# Side-chain requirements of a minibinder modelled against PqqD

The target was coenzyme PQQ synthesis protein D (PqqD) from Eubacteriales. Its binding site comprised a group of β-strands, one offering an edge for backbone pairing, together with the adjoining loops and helices.

Target sequence: MEVKKQLVLREIAGDYALIPVGDTVIKNNGLFSLSETGARIWELLPQADGAEQLVDALLEEYDVDRETLSRDVDEFLEQLRQMEIL

Starting minibinder, 91 residues: SNNSVTDRLVYFADKVKSEEEFEETLENLRAVKSFLEKDPDEYYIKLVVRIVLGDVLKKWEEQAKTASPEIKEFLKELIKLAKEIIAMAEQ

Computed backbone of the complex, before any changes:
């Protein structure tokens, strides 16, 4: 999936932040506070062709039911689209 | 939904128009403060605070000049906290 804005992922004492850099800092009034799972979705985005591939990859790493994970992935991707990151 | 995977957009509205926006913005400021408390030297958090929160602070101060009494009180609280966070980032 194509990422349209410059963001960096940072781990801060067991929490995660997805932080705009460059021109994105000026255009956005915020950042993302991410869970470990949200950070992992971010890392997988460049190689994923869509939400189903992300869910398949995450199911290999986490002991969680597919329906819950698929909903959470869809919600996260929708937030990124609303912010024009995707 | 509780956004169980989702995490939160920590966003600072340019203008505060309601108690709901105030409460959300206050919670978001606390989240950024928490990141700085955990790592006071984190470069990217400090950069966002100085640029983004610095810009929004100016907008809130301008809004406060013409805001209703209720909104003005919300803005005063946000401005106070934003200044504290900016000072932390400048240490």
């Amino acid at each position: 999936m194509e990422v349209k804005k410059q963001l960096v992922l940072r781990e801060i004492a067991g929490d995660y932040a997805l932080i705009p850099v460059g021109d994105t800092v000026i255009k956005n009034n915020g950042l993302f506070s991410l869970s470990e799972t949200g950070a992992r979705i971010w890392e997988l985005l460049p190689q994923a062709d869509g939400a189903e591939q992300l869910v398949d990859a995450l199911l290999e790493e986490y002991d969680v039911d597919r329906e819950t994970l698929s909903r959470d992935v869809d919600e996260f991707l929708e937030q990124l689209r609303q912010m024009e990151i995707l | 939904s509780n956004n169980s995977v989702t995490d939160r957009l920590v966003y600072f509205a340019d203008k505060v128009k309601s108690e709901e926006e105030f409460e959300e913005t206050l919670e978001n400021l606390r989240a950024v403060k928490s990141f700085l408390e955990k790592d006071p030297d984190e470069y990217y958090i400090k950069l966002v605070v100085r640029i983004v929160l610095g810009d929004v602070l100016k907008k809130w101060e301008e809004q406060a000049k013409t805001a209703s009494p209720e909104i003005k009180e919300f803005l005063k609280e946000l401005i106070k906290l934003a200044k504290e966070i900016i000072a932390m980032a400048e240490q």

All structures and outcomes described here were computed predictions, and none was measured in a laboratory.

In the starting model, binder R8 and V10 lay in a strand that paired with target S33 and L31. The binder's first helix rested against the target segment from I12 to A17, while its second helix reached across I19, V25 and N29.

## The first helix, the strand and its flanking loops

The F35G change, in the binder's first helix, reduced predicted binding relative to the starting design. The phenylalanine had rested against target I12, Y16, A17 and S33, whereas the glycine candidate could not be placed reliably. Glycine would leave this largely nonpolar patch uncovered and might also loosen the helix.

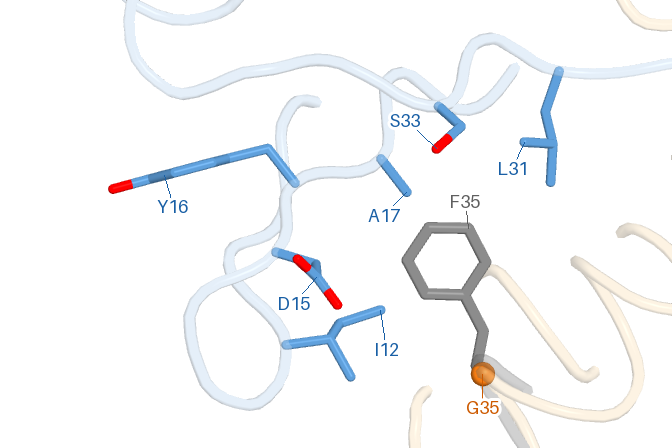
F35G laid onto the earlier pose near target I12, Y16, A17 and S33, with the old side chain gray, the new one orange and target residues blue. Throughout, dashed lines are the polar contacts of just the one model drawn; the text follows the consensus of the predictions, so the two can differ.

F12Y, in the loop after the binder's strand, was predicted to be damaging. F12 had only grazed target N29, yet adding a hydroxyl left the binding mode uncertain. So slight a contact did not explain the loss.

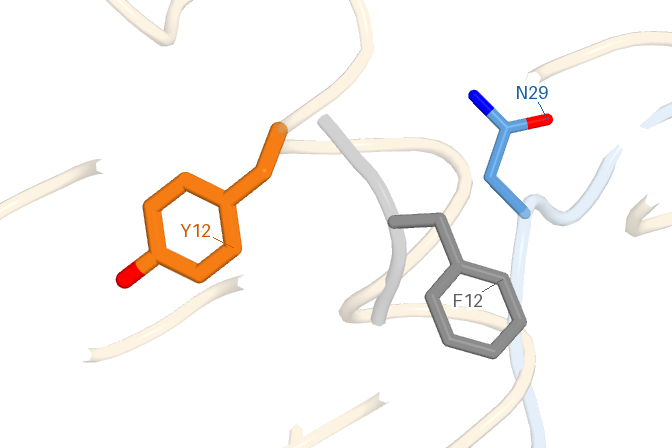
F12Y laid onto the earlier pose beside target N29.

With F35D, predicted binding was reduced. The ring's contacts around target I12 and A17 gave way to an uncertain arrangement. Aspartate is costly to bury and would lie near target D15, so both substitutions at this position suggested a need for nonpolar bulk.

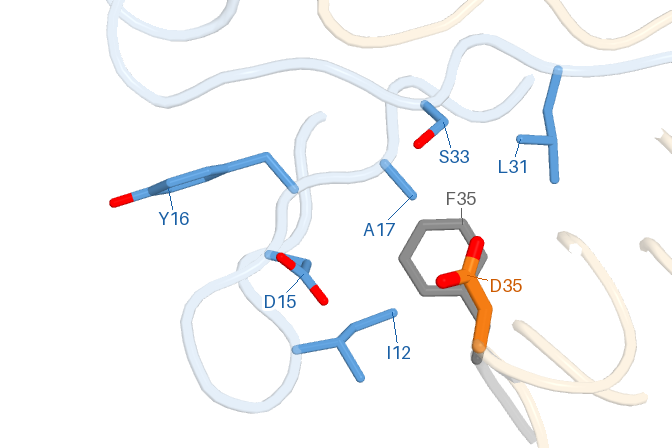
F35D laid onto the earlier pose among target I12, D15, Y16 and A17.

A candidate combining D7H, R8L, K38L and I45L lowered predicted binding. Binder D7 had hydrogen-bonded to target S35, R8 had paired with the backbone of target S33, K38 had formed a salt bridge with target D15, and I45 had touched target I12 and I19. No dependable complex emerged, and the loss could not be assigned to one change.

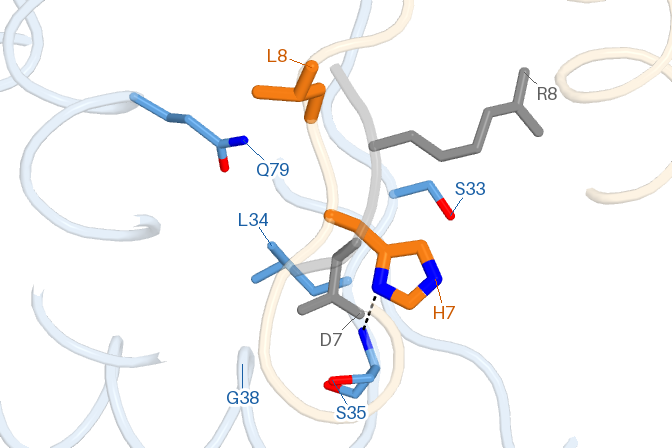
D7H and R8L near target S33, L34 and S35.

Together, N3E, D7N, V10I and E42A were predicted to be damaging. Binder N3 had lacked a steady partner, but D7 had engaged target L34 and S35, V10 had paired with target L31, and E42 had formed a salt bridge with target R10. Removing that charge pair may have mattered, although the new placement was uncertain and no change was isolated. The starting design remained the best design so far.

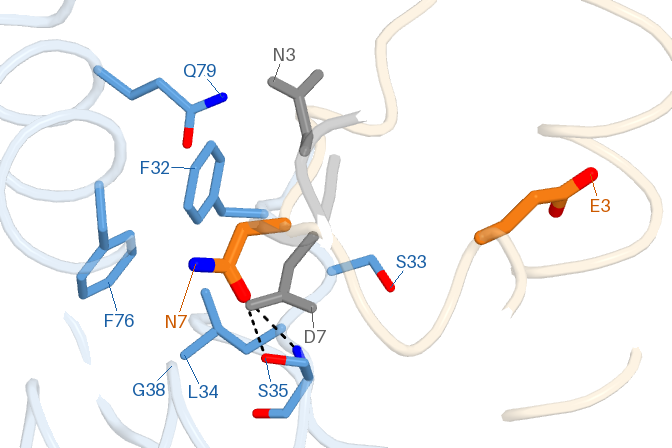
D7N and N3E, shown with target S33, L34, S35 and F76.

## The second helix and neighbouring positions

V48F, in the second helix, greatly improved predicted binding and was carried forward. Valine had scarcely reached target I19, P20 and L31, whereas phenylalanine settled against P20, N29, G30 and L31. The larger ring probably filled spare room beside the paired strands, where target G30, lacking a side chain, allowed a close approach.

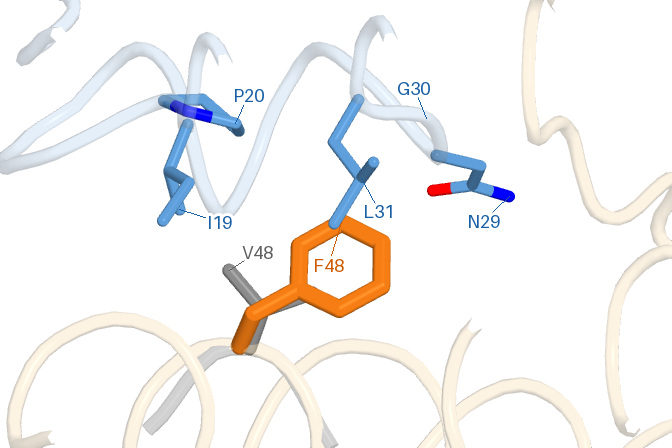
V48F among target I19, P20, N29, G30 and L31.

On this new background, S4N, D7F, R8L and I45Y sharply reduced predicted binding. Binder S4 had brushed target S35 and D72, D7 and R8 had made backbone hydrogen bonds with target S33, and I45 had lain against target I12 and I19. The candidate had no reliable placement. Crowding by the new aromatic rings was one possible cause.

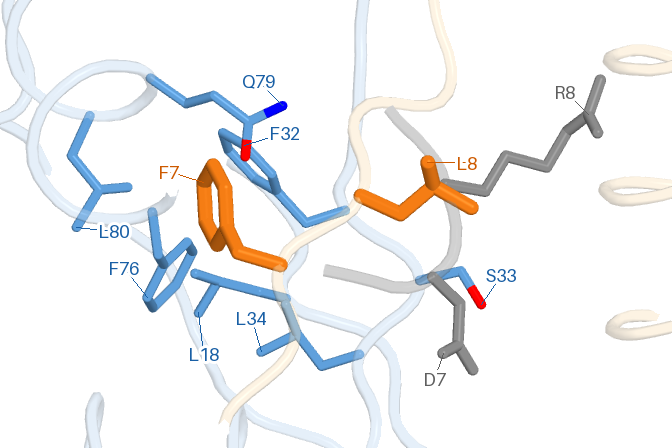
D7F and R8L laid onto the earlier pose near target F32, S33, L34 and F76.

The combination of V5K, V10M, F12L and I45F was predicted to be severely damaging. Binder V5 had nestled against target residues including I41 and F76, V10 and F12 had bonded to the backbone of target L31 and N29, and I45 had covered target I12 and I19. A charge at position 5 or extra bulk at 10 or 45 could have interfered, but the modelled complex was too uncertain to tell.

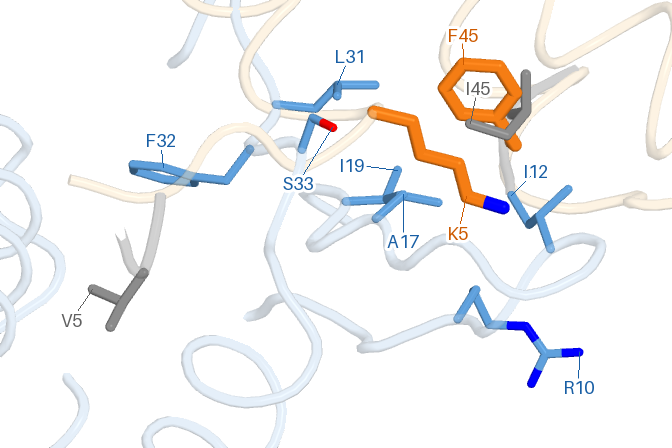
V5K and I45F laid onto the earlier pose, with target I12, I19, L31 and F32.

I45Y alone caused a large reduction in predicted binding. Tyrosine kept the contacts with target I12 and I19 and added A17 and L31, but binder F35 lost target Y16 and binder Y44 lost target I19. The ring apparently gained its contacts at its neighbours' expense, and its hydroxyl may have suited the nonpolar surroundings poorly.

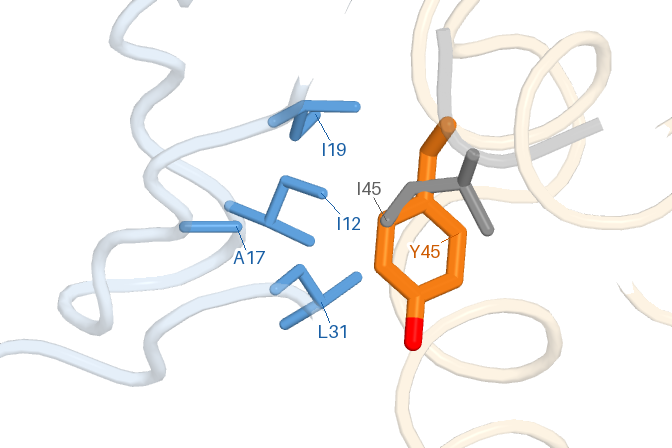
I45Y against target I12, A17, I19 and L31.

Further along the helix, V52N left predicted binding essentially unchanged and was not retained. Both side chains lay against target N29, suggesting that this polar neighbour could accept either a small hydrophobic group or an amide.

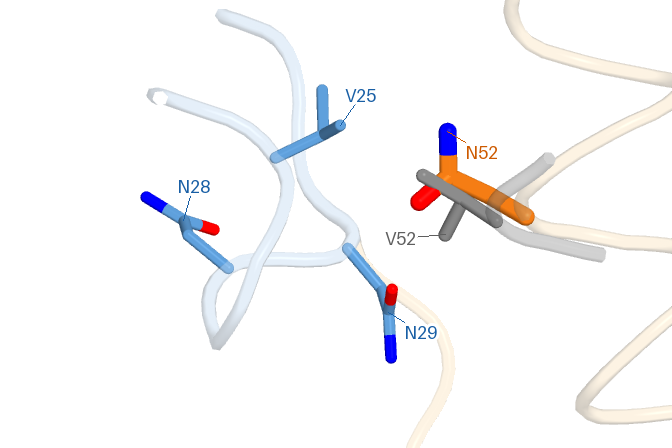
V52N near target V25, N28 and N29.

## The binder's loops and the rim of the site

Predicted binding was improved by A13P, which joined F48 in the best design so far. Neither alanine nor proline made a lasting target contact from this loop, so contacts did not account for the gain. Proline may have restrained the backbone just beyond the binder's strand.

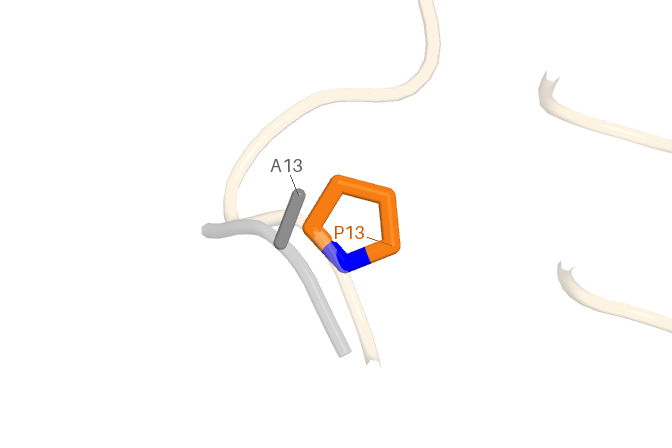
A13P, with no target residue close enough to be drawn.

A candidate carrying N3E, R8K, E42A and I45V showed greatly reduced predicted binding. Binder position 3 lost its hydrogen bonds to target D72 and E75, position 42 lost its salt bridge to target R10, and V45 only skimmed target I12 and I19. Binder K8 preserved the backbone pairing with target S33. Elsewhere, binder V5 lost contacts with target S35, G38 and F76, and new ones at target L34 and N29 evidently did not compensate. No single change could be blamed.

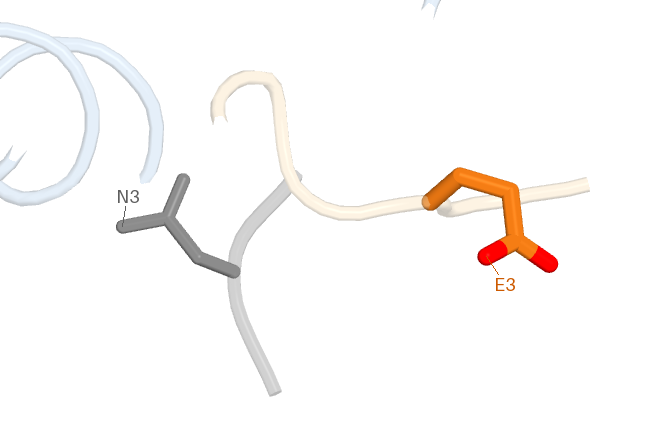
N3E, with the old binder laid onto the new pose and no target residue near enough to be drawn.

D55R, in the second helix, was predicted to be tolerated, without a gain that would carry it forward. Aspartate had had no regular partner, whereas arginine hydrogen-bonded to the backbone of target V25, I26 and N28, and also to N29. Binder F12 and D14 gained bonds to N29 as well. Arginine suits exposed backbone carbonyls, but the cost of ordering and desolvating it may have offset the benefit.

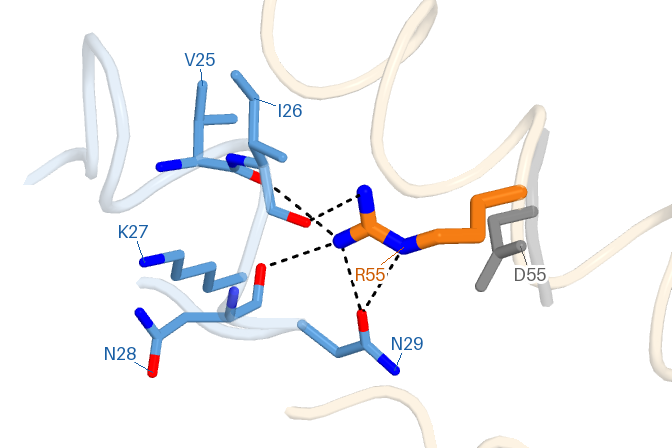
D55R beside target V25, I26, N28 and N29.

Introduced together, V5G, D7N, A31I and D55R were predicted to be advantageous, and all four were kept. Glycine gave up the valine's packing, including that against target F76, and binder T6 lost target L34. Position 7 exchanged its contacts with target S33 for packing against L34 and F76 and hydrogen bonds to S35. Binder I31 lightly touched target S33, while R55 again engaged the backbone around target I26, and the bonds from binder F12 and D14 to target N29 returned. A neutral amide may have sat more comfortably than aspartate beside F76, but the gain belonged to the set: D55R alone had been neutral, and D7N had appeared in a damaging combination.

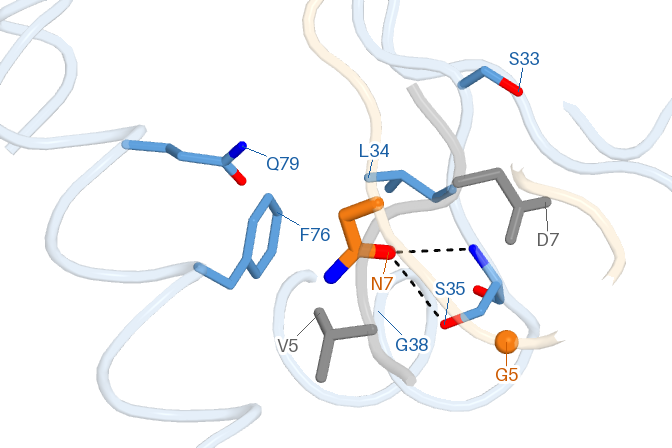
V5G and D7N near target S33, L34, S35 and F76, with the old binder laid onto the new pose.

Against this new best design so far, F12L made no appreciable difference to predicted binding and was set aside. Leucine preserved the hydrogen bonds to target N29, which came from the binder's backbone and so apparently needed no aromatic ring.

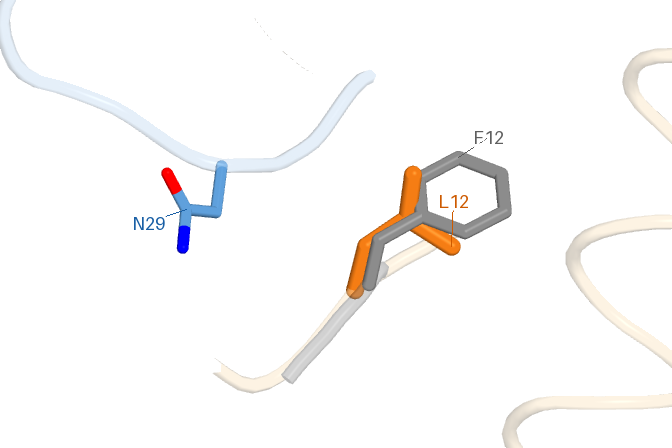
F12L beside target N29.

## The helical face and its periphery

Predicted binding fell with F48Q. Glutamine touched target I19 and L31 and hydrogen-bonded to the G30 backbone, but gave up the ring's packing against P20, N29 and G30. Taken with the earlier valine, this suggested that a broad nonpolar surface was worth more here than an added polar bond.

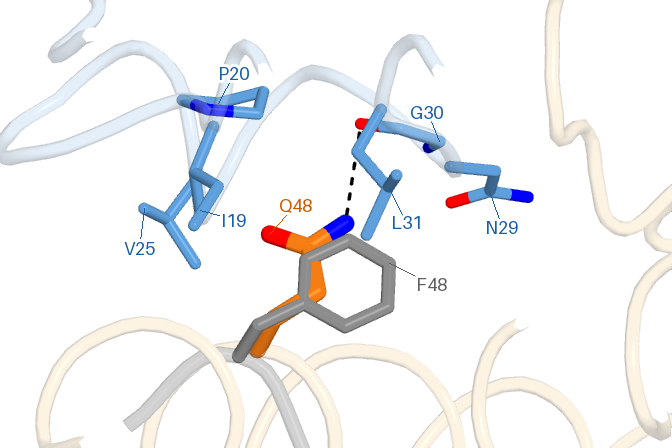
F48Q among target I19, P20, N29, G30 and L31.

The I45V change was predicted to be tolerated, though it was not adopted. The shorter side chain made only glancing contact with target I12 and I19, and binder F35 lost target Y16. The position thus seemed to accept slightly less volume far more readily than the bulk of tyrosine.

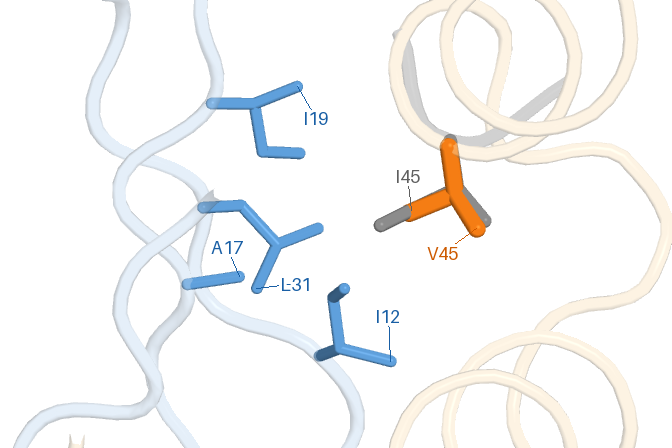
I45V near target I12, A17, I19 and L31.

With K38L, in the first helix, predicted binding stayed about the same, and lysine was retained. Leucine maintained the contact with target A13 but could not form the salt bridge to D15. That ion pair probably contributed little, as is common where water competes for the charges.

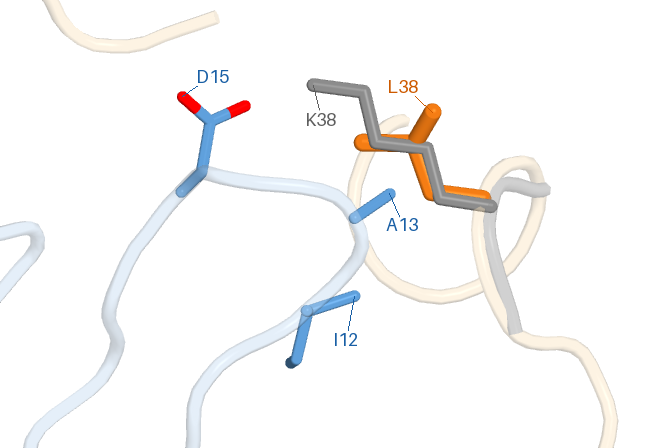
K38L beside target I12, A13 and D15.

Near the binder's N-terminus, N2V was neutral for predicted binding and was not kept. A hydrogen bond to target S33 was replaced by packing against target V64, perhaps an even trade for a mobile chain end.

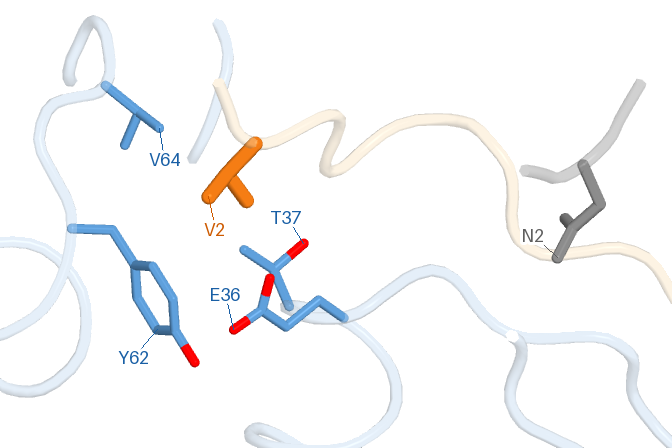
N2V near target E36, T37, Y62 and V64, with the old binder laid onto the new pose.

## The interface as a whole

The best design overall carried V5G, D7N, A13P, A31I, V48F and D55R. Its predicted binding was greatly improved over the starting design, and its interface was modelled with confidence.

Final sequence: SNNSGTNRLVYFPDKVKSEEEFEETLENLRIVKSFLEKDPDEYYIKLFVRIVLGRVLKKWEEQAKTASPEIKEFLKELIKLAKEIIAMAEQ

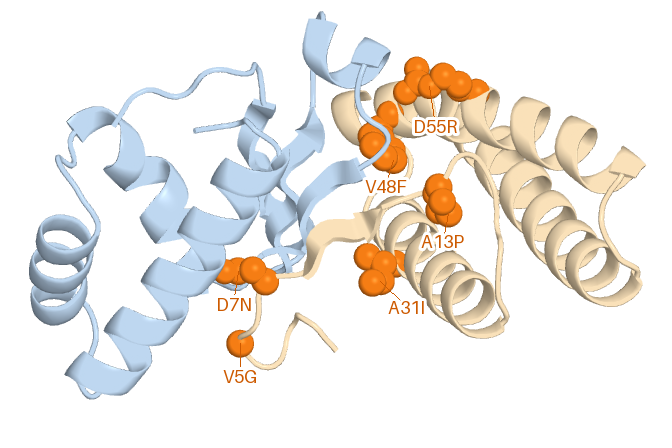
The whole final complex, with the target pale blue, the binder pale orange and side chains that differ from the start shown as orange spheres.

The predictions favored a binder that combined backbone pairing with closely fitted hydrophobic packing. Binder positions 8, 10 and 12 bonded to the backbone of target S33, L31 and N29, while binder L9 lay against target F32 and M83. The clearest side-chain preferences were for phenylalanine at 35, over target I12, Y16 and A17, and at 48, over target P20, G30 and L31. Position 45 suited a compact branched residue, either isoleucine or valine.

Around this core, the predictions favored proline at 13 and, as a group, glycine at 5, asparagine at 7, isoleucine at 31 and arginine at 55. The salt bridge from binder E42 to target R10 appeared worth preserving, although it was removed only alongside other changes. Positions 2, 38 and 52 accepted the substitutions tried. The choices to avoid were glycine or aspartate at 35, tyrosine at 12 or 45, and a small or polar residue at 48. Additional contacts did not by themselves improve predicted binding, particularly when neighbouring residues lost theirs.